Client: The target is an AMIN domain-containing protein from Sulfurospirillum: MEGNTFKLIDDLSFYINQNEITIFTKDTKVRDFLIADPYKVVVDFKKVNSYATRTLDFKKAPFVSATLGDHDDFYRIAILLDGHYRYDIEAFKGGYIIKLK

The starting nanobody, numbered sequentially, is: QVQLQESGGGLVQPGGSLRLSCAASGRTSGIFGEGWFRQAPGKGREFVASIFLFVDFTDYTDSVKGRFTISRDNAKNTMYLQMNNLKPEDTATYYCARARRVRDVGNPGGFNHWGQGTQVTVSS

Consultant: Every structure and outcome here is a computed prediction, unconfirmed by experiment.

Client: Is the nanobody's Phe57Leu mutant predicted to bind more strongly?

Consultant: No, it appears to bind more weakly. Phe57, in CDR2, lies against the target's Phe24, Thr25, Lys26 and Gly94, whereas the mutant cannot be placed reliably. Leucine probably covers this patch less well than a flat ring.

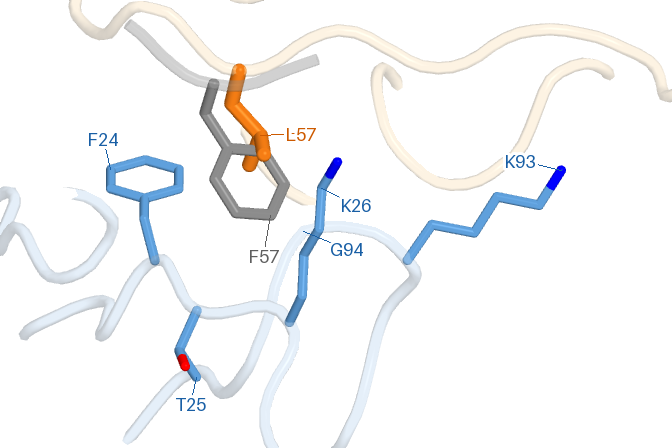
Phe57Leu beside target Phe24, Thr25 and Lys26, with the old side chain gray, the new one orange and target residues blue. These views use one predicted model apiece and draw its polar contacts as dashes; the discussion ignores those that don't recur across predictions.

Client: Does Phe32Ala/Val102Ile lose affinity?

Consultant: No, it is predicted to gain affinity and becomes the best design so far. CDR1's Ala32 gives up phenylalanine's contacts with target Met1 and Tyr15, while the binder's Phe54 now reaches Tyr15. In CDR3, Ile102 keeps valine's partners, target Tyr15, Phe24 and Phe92. Its extra carbon may fill that aromatic patch better, though either change could be responsible.

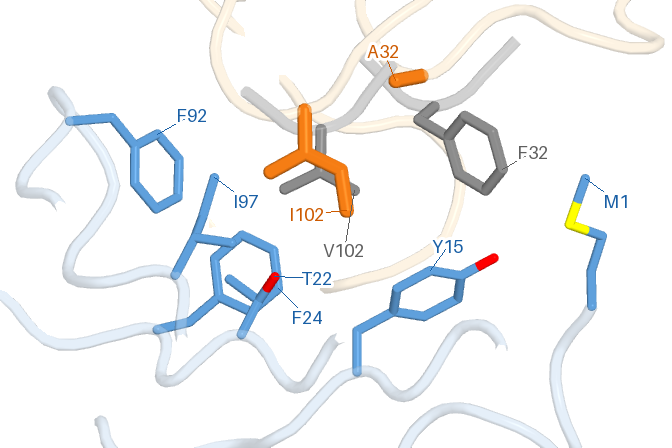
Phe32Ala/Val102Ile with target Met1, Tyr15, Phe24 and Phe92.

Client: If Ile102Leu/Arg103Tyr/Gly106Gln were made, would it lose grip?

Consultant: Yes, its predicted grip would loosen sharply, with no dependable pose. Arg103 forms salt bridges with target Glu20 and Glu90, which tyrosine cannot do. That is a plausible cause, but Ile102's packing and Gly106, which brushes target Lys93, are altered too.

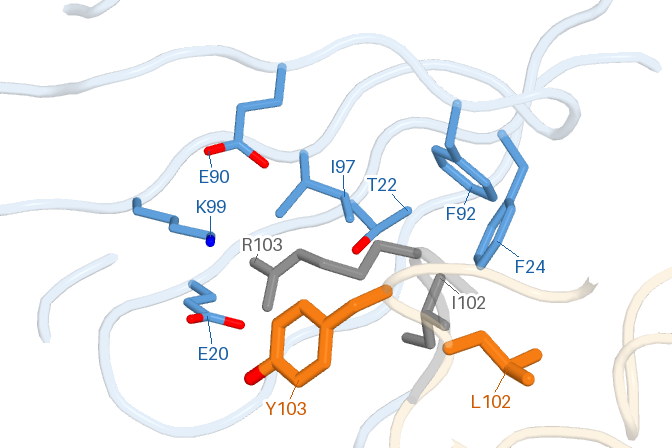
Ile102Leu and Arg103Tyr near target Glu20, Phe24, Glu90 and Phe92.

Client: Does Thr58Ala/Ile102Val still hold on as well?

Consultant: No, it is expected to hold less well, and its placement is uncertain. Thr58 hydrogen-bonds to target Lys26 through backbone, so alanine's effect could be indirect, while Val102 offers the aromatic patch less bulk.

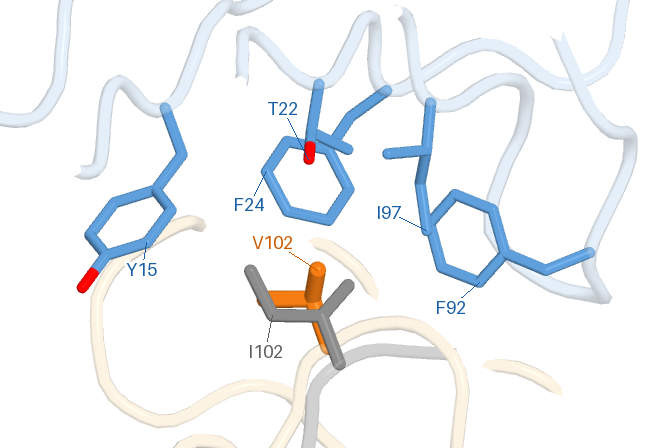
Ile102Val among target Tyr15, Phe24 and Phe92.

Client: Is Phe54Glu/Phe57Trp/Gly109Asn predicted to bind more strongly?

Consultant: Yes, it appears to, and all three changes carry forward. Trp57's broader ring keeps target Phe24, Thr25 and Lys26 and trades Gly94 for Asp11. Glu54 preserves phenylalanine's backbone hydrogen bond to target Thr5 and its contact with Tyr15. Position 109 makes no lasting contact either way. The binder's Val55 also reaches Tyr15, and its Asp59 gains a salt bridge to Lys26.

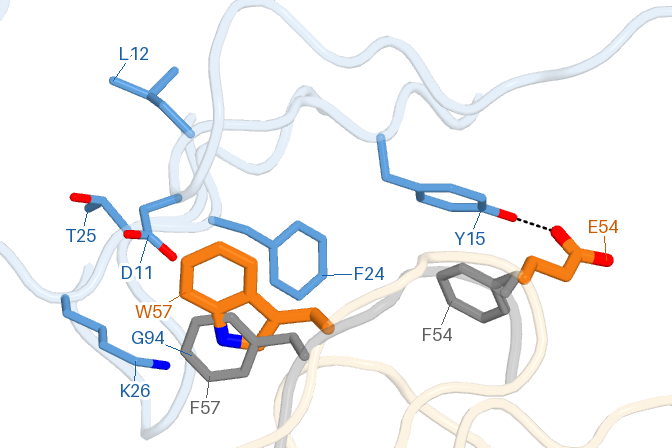
Phe54Glu and Phe57Trp with target Asp11, Tyr15, Phe24 and Lys26.

Client: Does Val105Tyr lose affinity?

Consultant: Yes, the predicted loss is large, and no convincing pose emerges. Val105, in CDR3, only grazes target Lys93, so its contacts do not explain the drop.

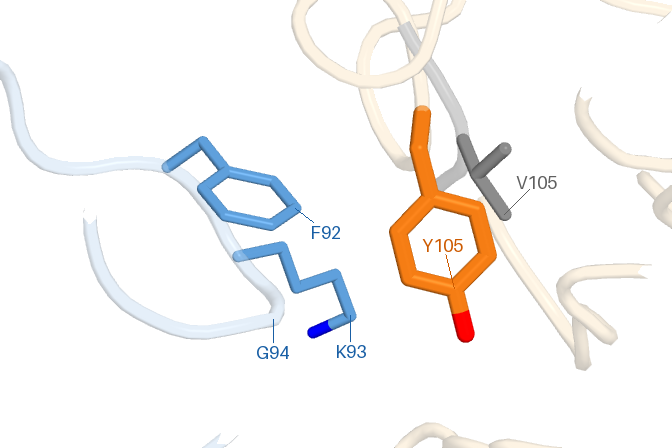
Val105Tyr beside target Phe92, Lys93 and Gly94.

Client: Would Phe52Trp/Ile102Leu lose grip?

Consultant: No, its predicted grip stays about the same, so neither change is kept. In CDR2, Trp52 adds target Lys93 and Gly94 to phenylalanine's Phe24 and Phe92. Leu102 trades target Phe92 for Thr22, and the binder's Asp59 pairs with Lys93. These similar hydrophobic side chains seem tolerated together, but new contacts bring no clear gain.

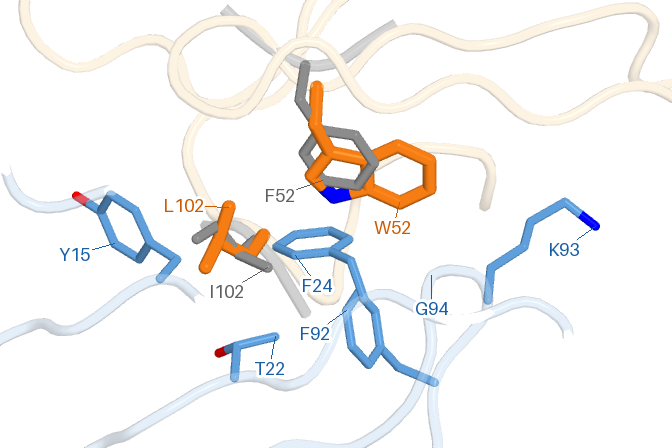
Phe52Trp/Ile102Leu with target Thr22, Phe24, Phe92 and Lys93.

Client: Does Glu54Arg/Trp57Phe hold on as well?

Consultant: No, its modelled hold is weaker. Arg54 keeps the contacts with target Thr5 and Tyr15 despite the reversed charge. Phe57 exchanges target Asp11 for Gly94, and the binder's Asp59 loses its bridge to Lys26, which casts suspicion on the smaller ring.

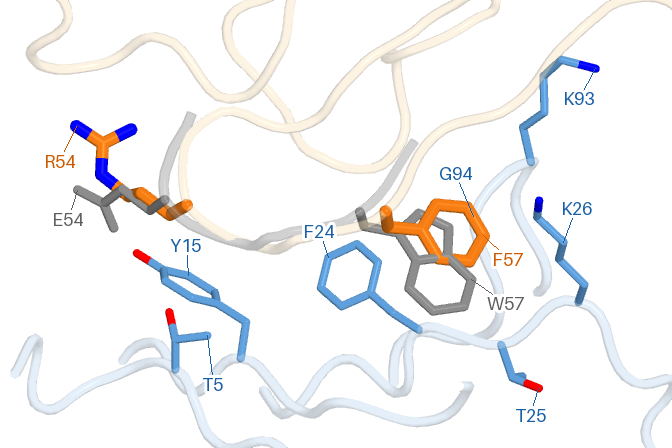
Glu54Arg/Trp57Phe with target Thr5, Tyr15, Phe24 and Lys26.

Client: Is Phe52Gly/Arg103Tyr predicted to bind more strongly?

Consultant: No, it appears far weaker and has no trustworthy pose. Glycine removes the ring resting on target Phe24 and Phe92, and tyrosine removes the charge facing Glu20 and Glu90. Either loss could matter.

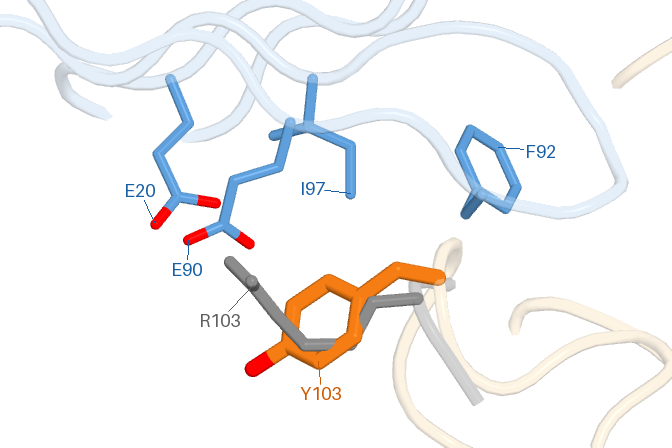
Arg103Tyr near target Glu20 and Glu90.

Client: Does Gly106Arg lose affinity?

Consultant: Yes, predicted affinity falls steeply, leaving the binding position unclear. Gly106 sits at the edge of target Lys93. Arginine may crowd or repel that lysine, or the loop may need glycine's flexibility.

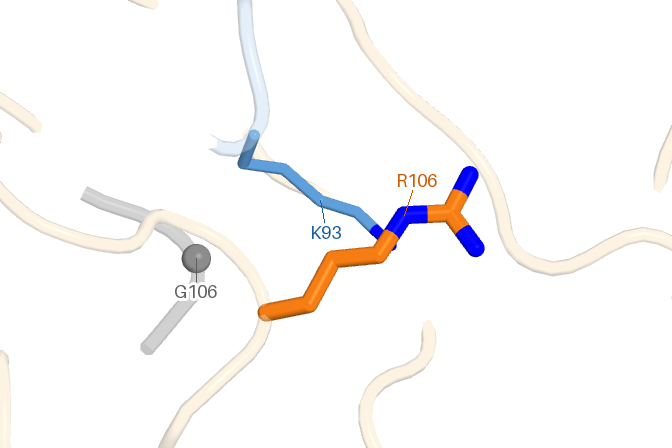
Gly106Arg, laid onto the earlier design's pose, beside target Lys93.

Client: Would Trp57Phe/Asn109Ser lose grip?

Consultant: Yes, its grip is expected to loosen. Position 109 stays out of steady contact, while Phe57 again trades target Asp11 for Gly94. The binder's Phe52 gains Gly94, but its Val55 leaves Tyr15 and its Asp59 leaves Lys26.

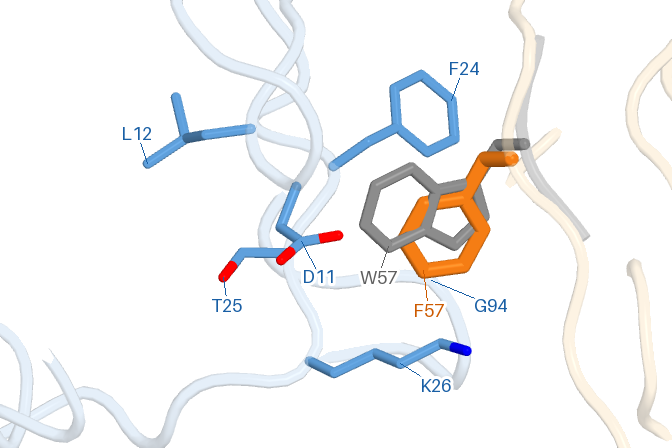
Trp57Phe with target Asp11, Phe24, Lys26 and Gly94.

Client: Does Phe52Tyr/Val55Ser/Val105Asn hold on as well?

Consultant: No, it is predicted to hold far less well, without a settled pose. All three changes add polarity. Phe52 and Val55 both meet target Phe24, with Val55 also against Thr5 and Tyr15, so burying hydroxyls there may be costly. Val105's contact is marginal, but its share cannot be separated.

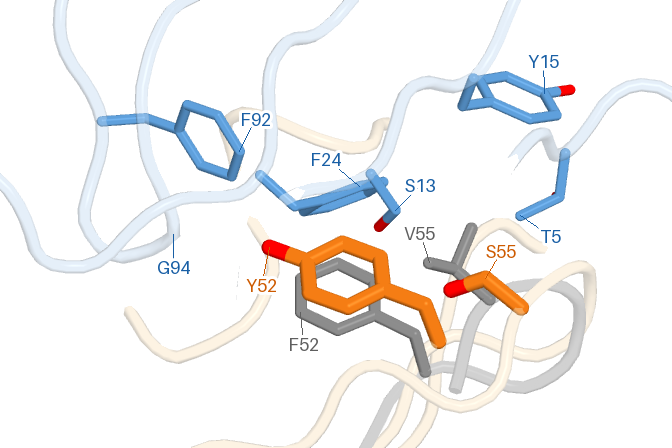
Phe52Tyr and Val55Ser with target Thr5, Tyr15, Phe24 and Phe92.

Client: Is Glu54Arg/Arg103Lys predicted to bind more strongly?

Consultant: No, it appears weaker. Arg54 retains target Thr5 and Tyr15, but Lys103 bridges only to Glu90, dropping Glu20. Arginine's broader charged tip may suit that acidic pair better, although Arg54 could also contribute to the loss.

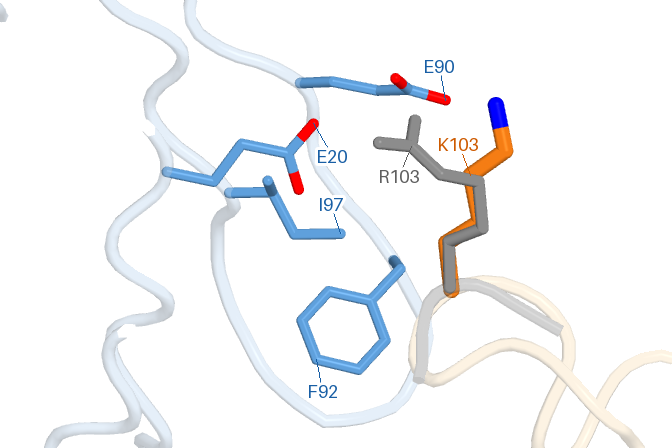
Arg103Lys near target Glu20 and Glu90.

Client: Does Ile102Phe/Arg103Tyr/Gly106Asp lose affinity?

Consultant: Yes, heavily in the prediction, which finds no reliable arrangement. Phe102 may crowd the target's aromatic patch, Tyr103 cannot form salt bridges, and Asp106 replaces a flexible glycine. Tyr103 recurs in large losses, though never alone.

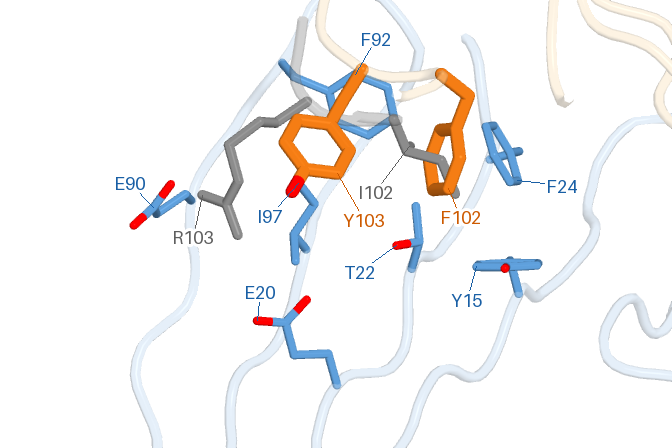
Ile102Phe and Arg103Tyr with target Tyr15, Glu20, Phe24 and Glu90.

Client: Would Phe111Glu lose grip?

Consultant: No, its predicted grip would tighten, making it the best design so far. Neither side chain at this CDR3 position steadily touches the target. The binder's Ile102 gains target Ile97, so the loop may settle differently, but direct contacts offer no explanation.

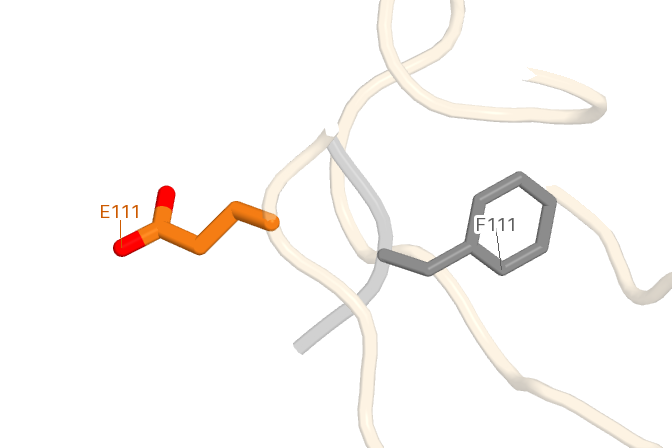
Phe111Glu, with the old binder laid onto the new pose and no target residue close enough to draw.

Client: Does Val55Gly hold on as well?

Consultant: No, the computed hold is much weaker and the pose doubtful. Val55 nestles against target Thr5, Tyr15 and Phe24. Glycine probably leaves a gap there and may loosen CDR2.

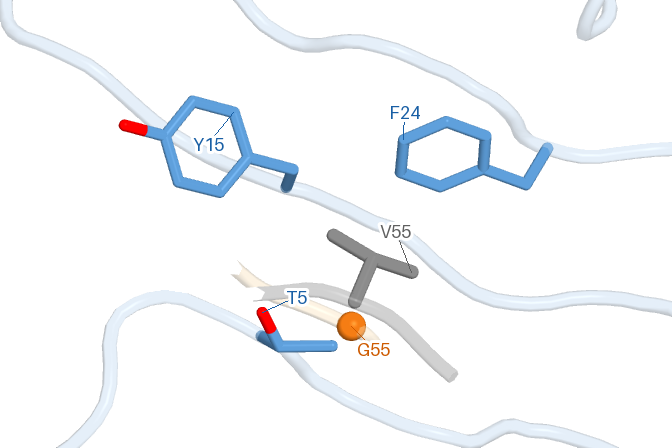
Val55Gly with target Thr5, Tyr15 and Phe24.

Client: Is Ile31Thr/Val105Tyr predicted to bind more strongly?

Consultant: Yes, it appears to, and both changes are kept. Position 31, in CDR1, has no steady contact before or after. Tyr105 lies against target Phe92, Lys93 and Gly94, where valine only skimmed the first two. The binder's Phe52 shifts from Phe92 to Tyr15, its Glu54 loses a hydrogen bond to Tyr15, and its Arg103 releases Glu20. Since Val105Tyr alone fares badly in the earlier design, the ring's value may depend on Thr31, Glu111 or both.

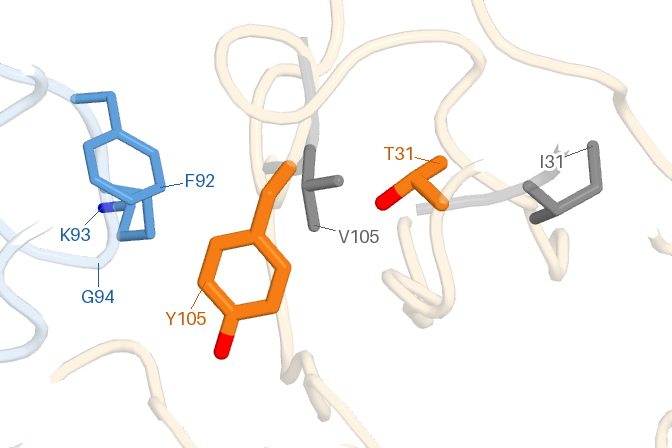
Ile31Thr/Val105Tyr with target Phe92, Lys93 and Gly94.

Client: Does Trp57Tyr/Asp59Lys lose affinity?

Consultant: Yes, a great deal is predicted to be lost, and no firm pose remains. Asp59 pairs with target Lys26 and touches Lys93, so lysine would put a positive charge between two others. Tyr57 also offers less ring surface than tryptophan.

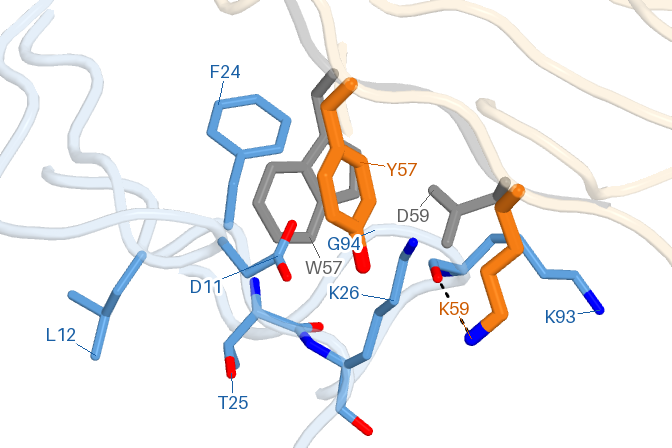
Trp57Tyr/Asp59Lys with target Asp11, Phe24, Lys26 and Lys93.

Client: Would Trp57Phe alone lose grip?

Consultant: Yes, its modelled grip would loosen. Phe57 swaps target Asp11 for Gly94, the binder's Asp59 loses Lys26 and Lys93, and its Val55 moves from Tyr15 to Ser13. Arg103 regains target Glu20, evidently without compensating. This single change isolates tryptophan's advantage, which may include positioning its neighbors.

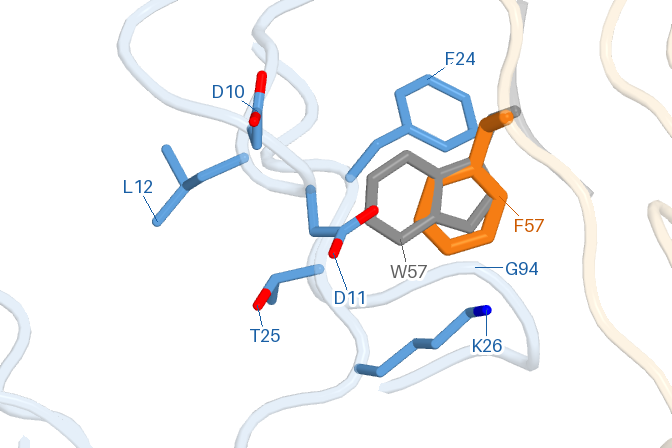
Trp57Phe with target Asp11, Phe24, Lys26 and Gly94.

Client: Which design is best overall?

Consultant: The one carrying Ile31Thr/Phe32Ala/Phe54Glu/Phe57Trp/Val102Ile/Val105Tyr/Gly109Asn/Phe111Glu, predicted to bind far better than the start, with a confidently modelled interface: QVQLQESGGGLVQPGGSLRLSCAASGRTSGTAGEGWFRQAPGKGREFVASIFLEVDWTDYTDSVKGRFTISRDNAKNTMYLQMNNLKPEDTATYYCARARRIRDYGNPNGENHWGQGTQVTVSS

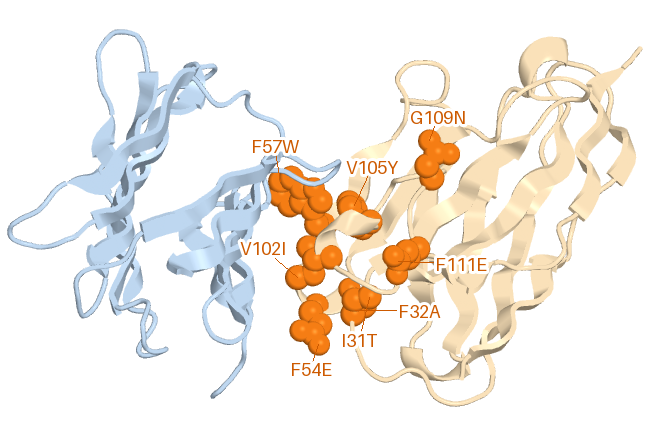
The final complex, with the target pale blue, the binder pale orange and side chains that differ from the start as orange spheres.

Client: What does this target want from a binder?

Consultant: The predictions favor hydrophobic cover from CDR2 and CDR3 over the target's Tyr15, Phe24 and Phe92: an aromatic ring at binder position 52, valine at 55 and a branched side chain such as isoleucine at 102. Tryptophan is preferred at 57, spanning target Asp11 and Phe24 through Lys26, while binder Glu54 and Thr58 make backbone hydrogen bonds to Thr5 and Lys26.

Around that core, they favor complementary charges, with binder Asp59 facing Lys26 and Arg103 facing Glu90. The framework's Phe47 rests on target Lys93, as does Tyr105, whose value depends on context. Glutamate is favored at binder position 111 despite making no steady contact.

They disfavor smaller side chains at 55 or 57 and arginine in place of Gly106. Less certainly, because these changes only occur in combinations, they argue against glycine or tyrosine at 52, lysine at 59 and replacing Arg103.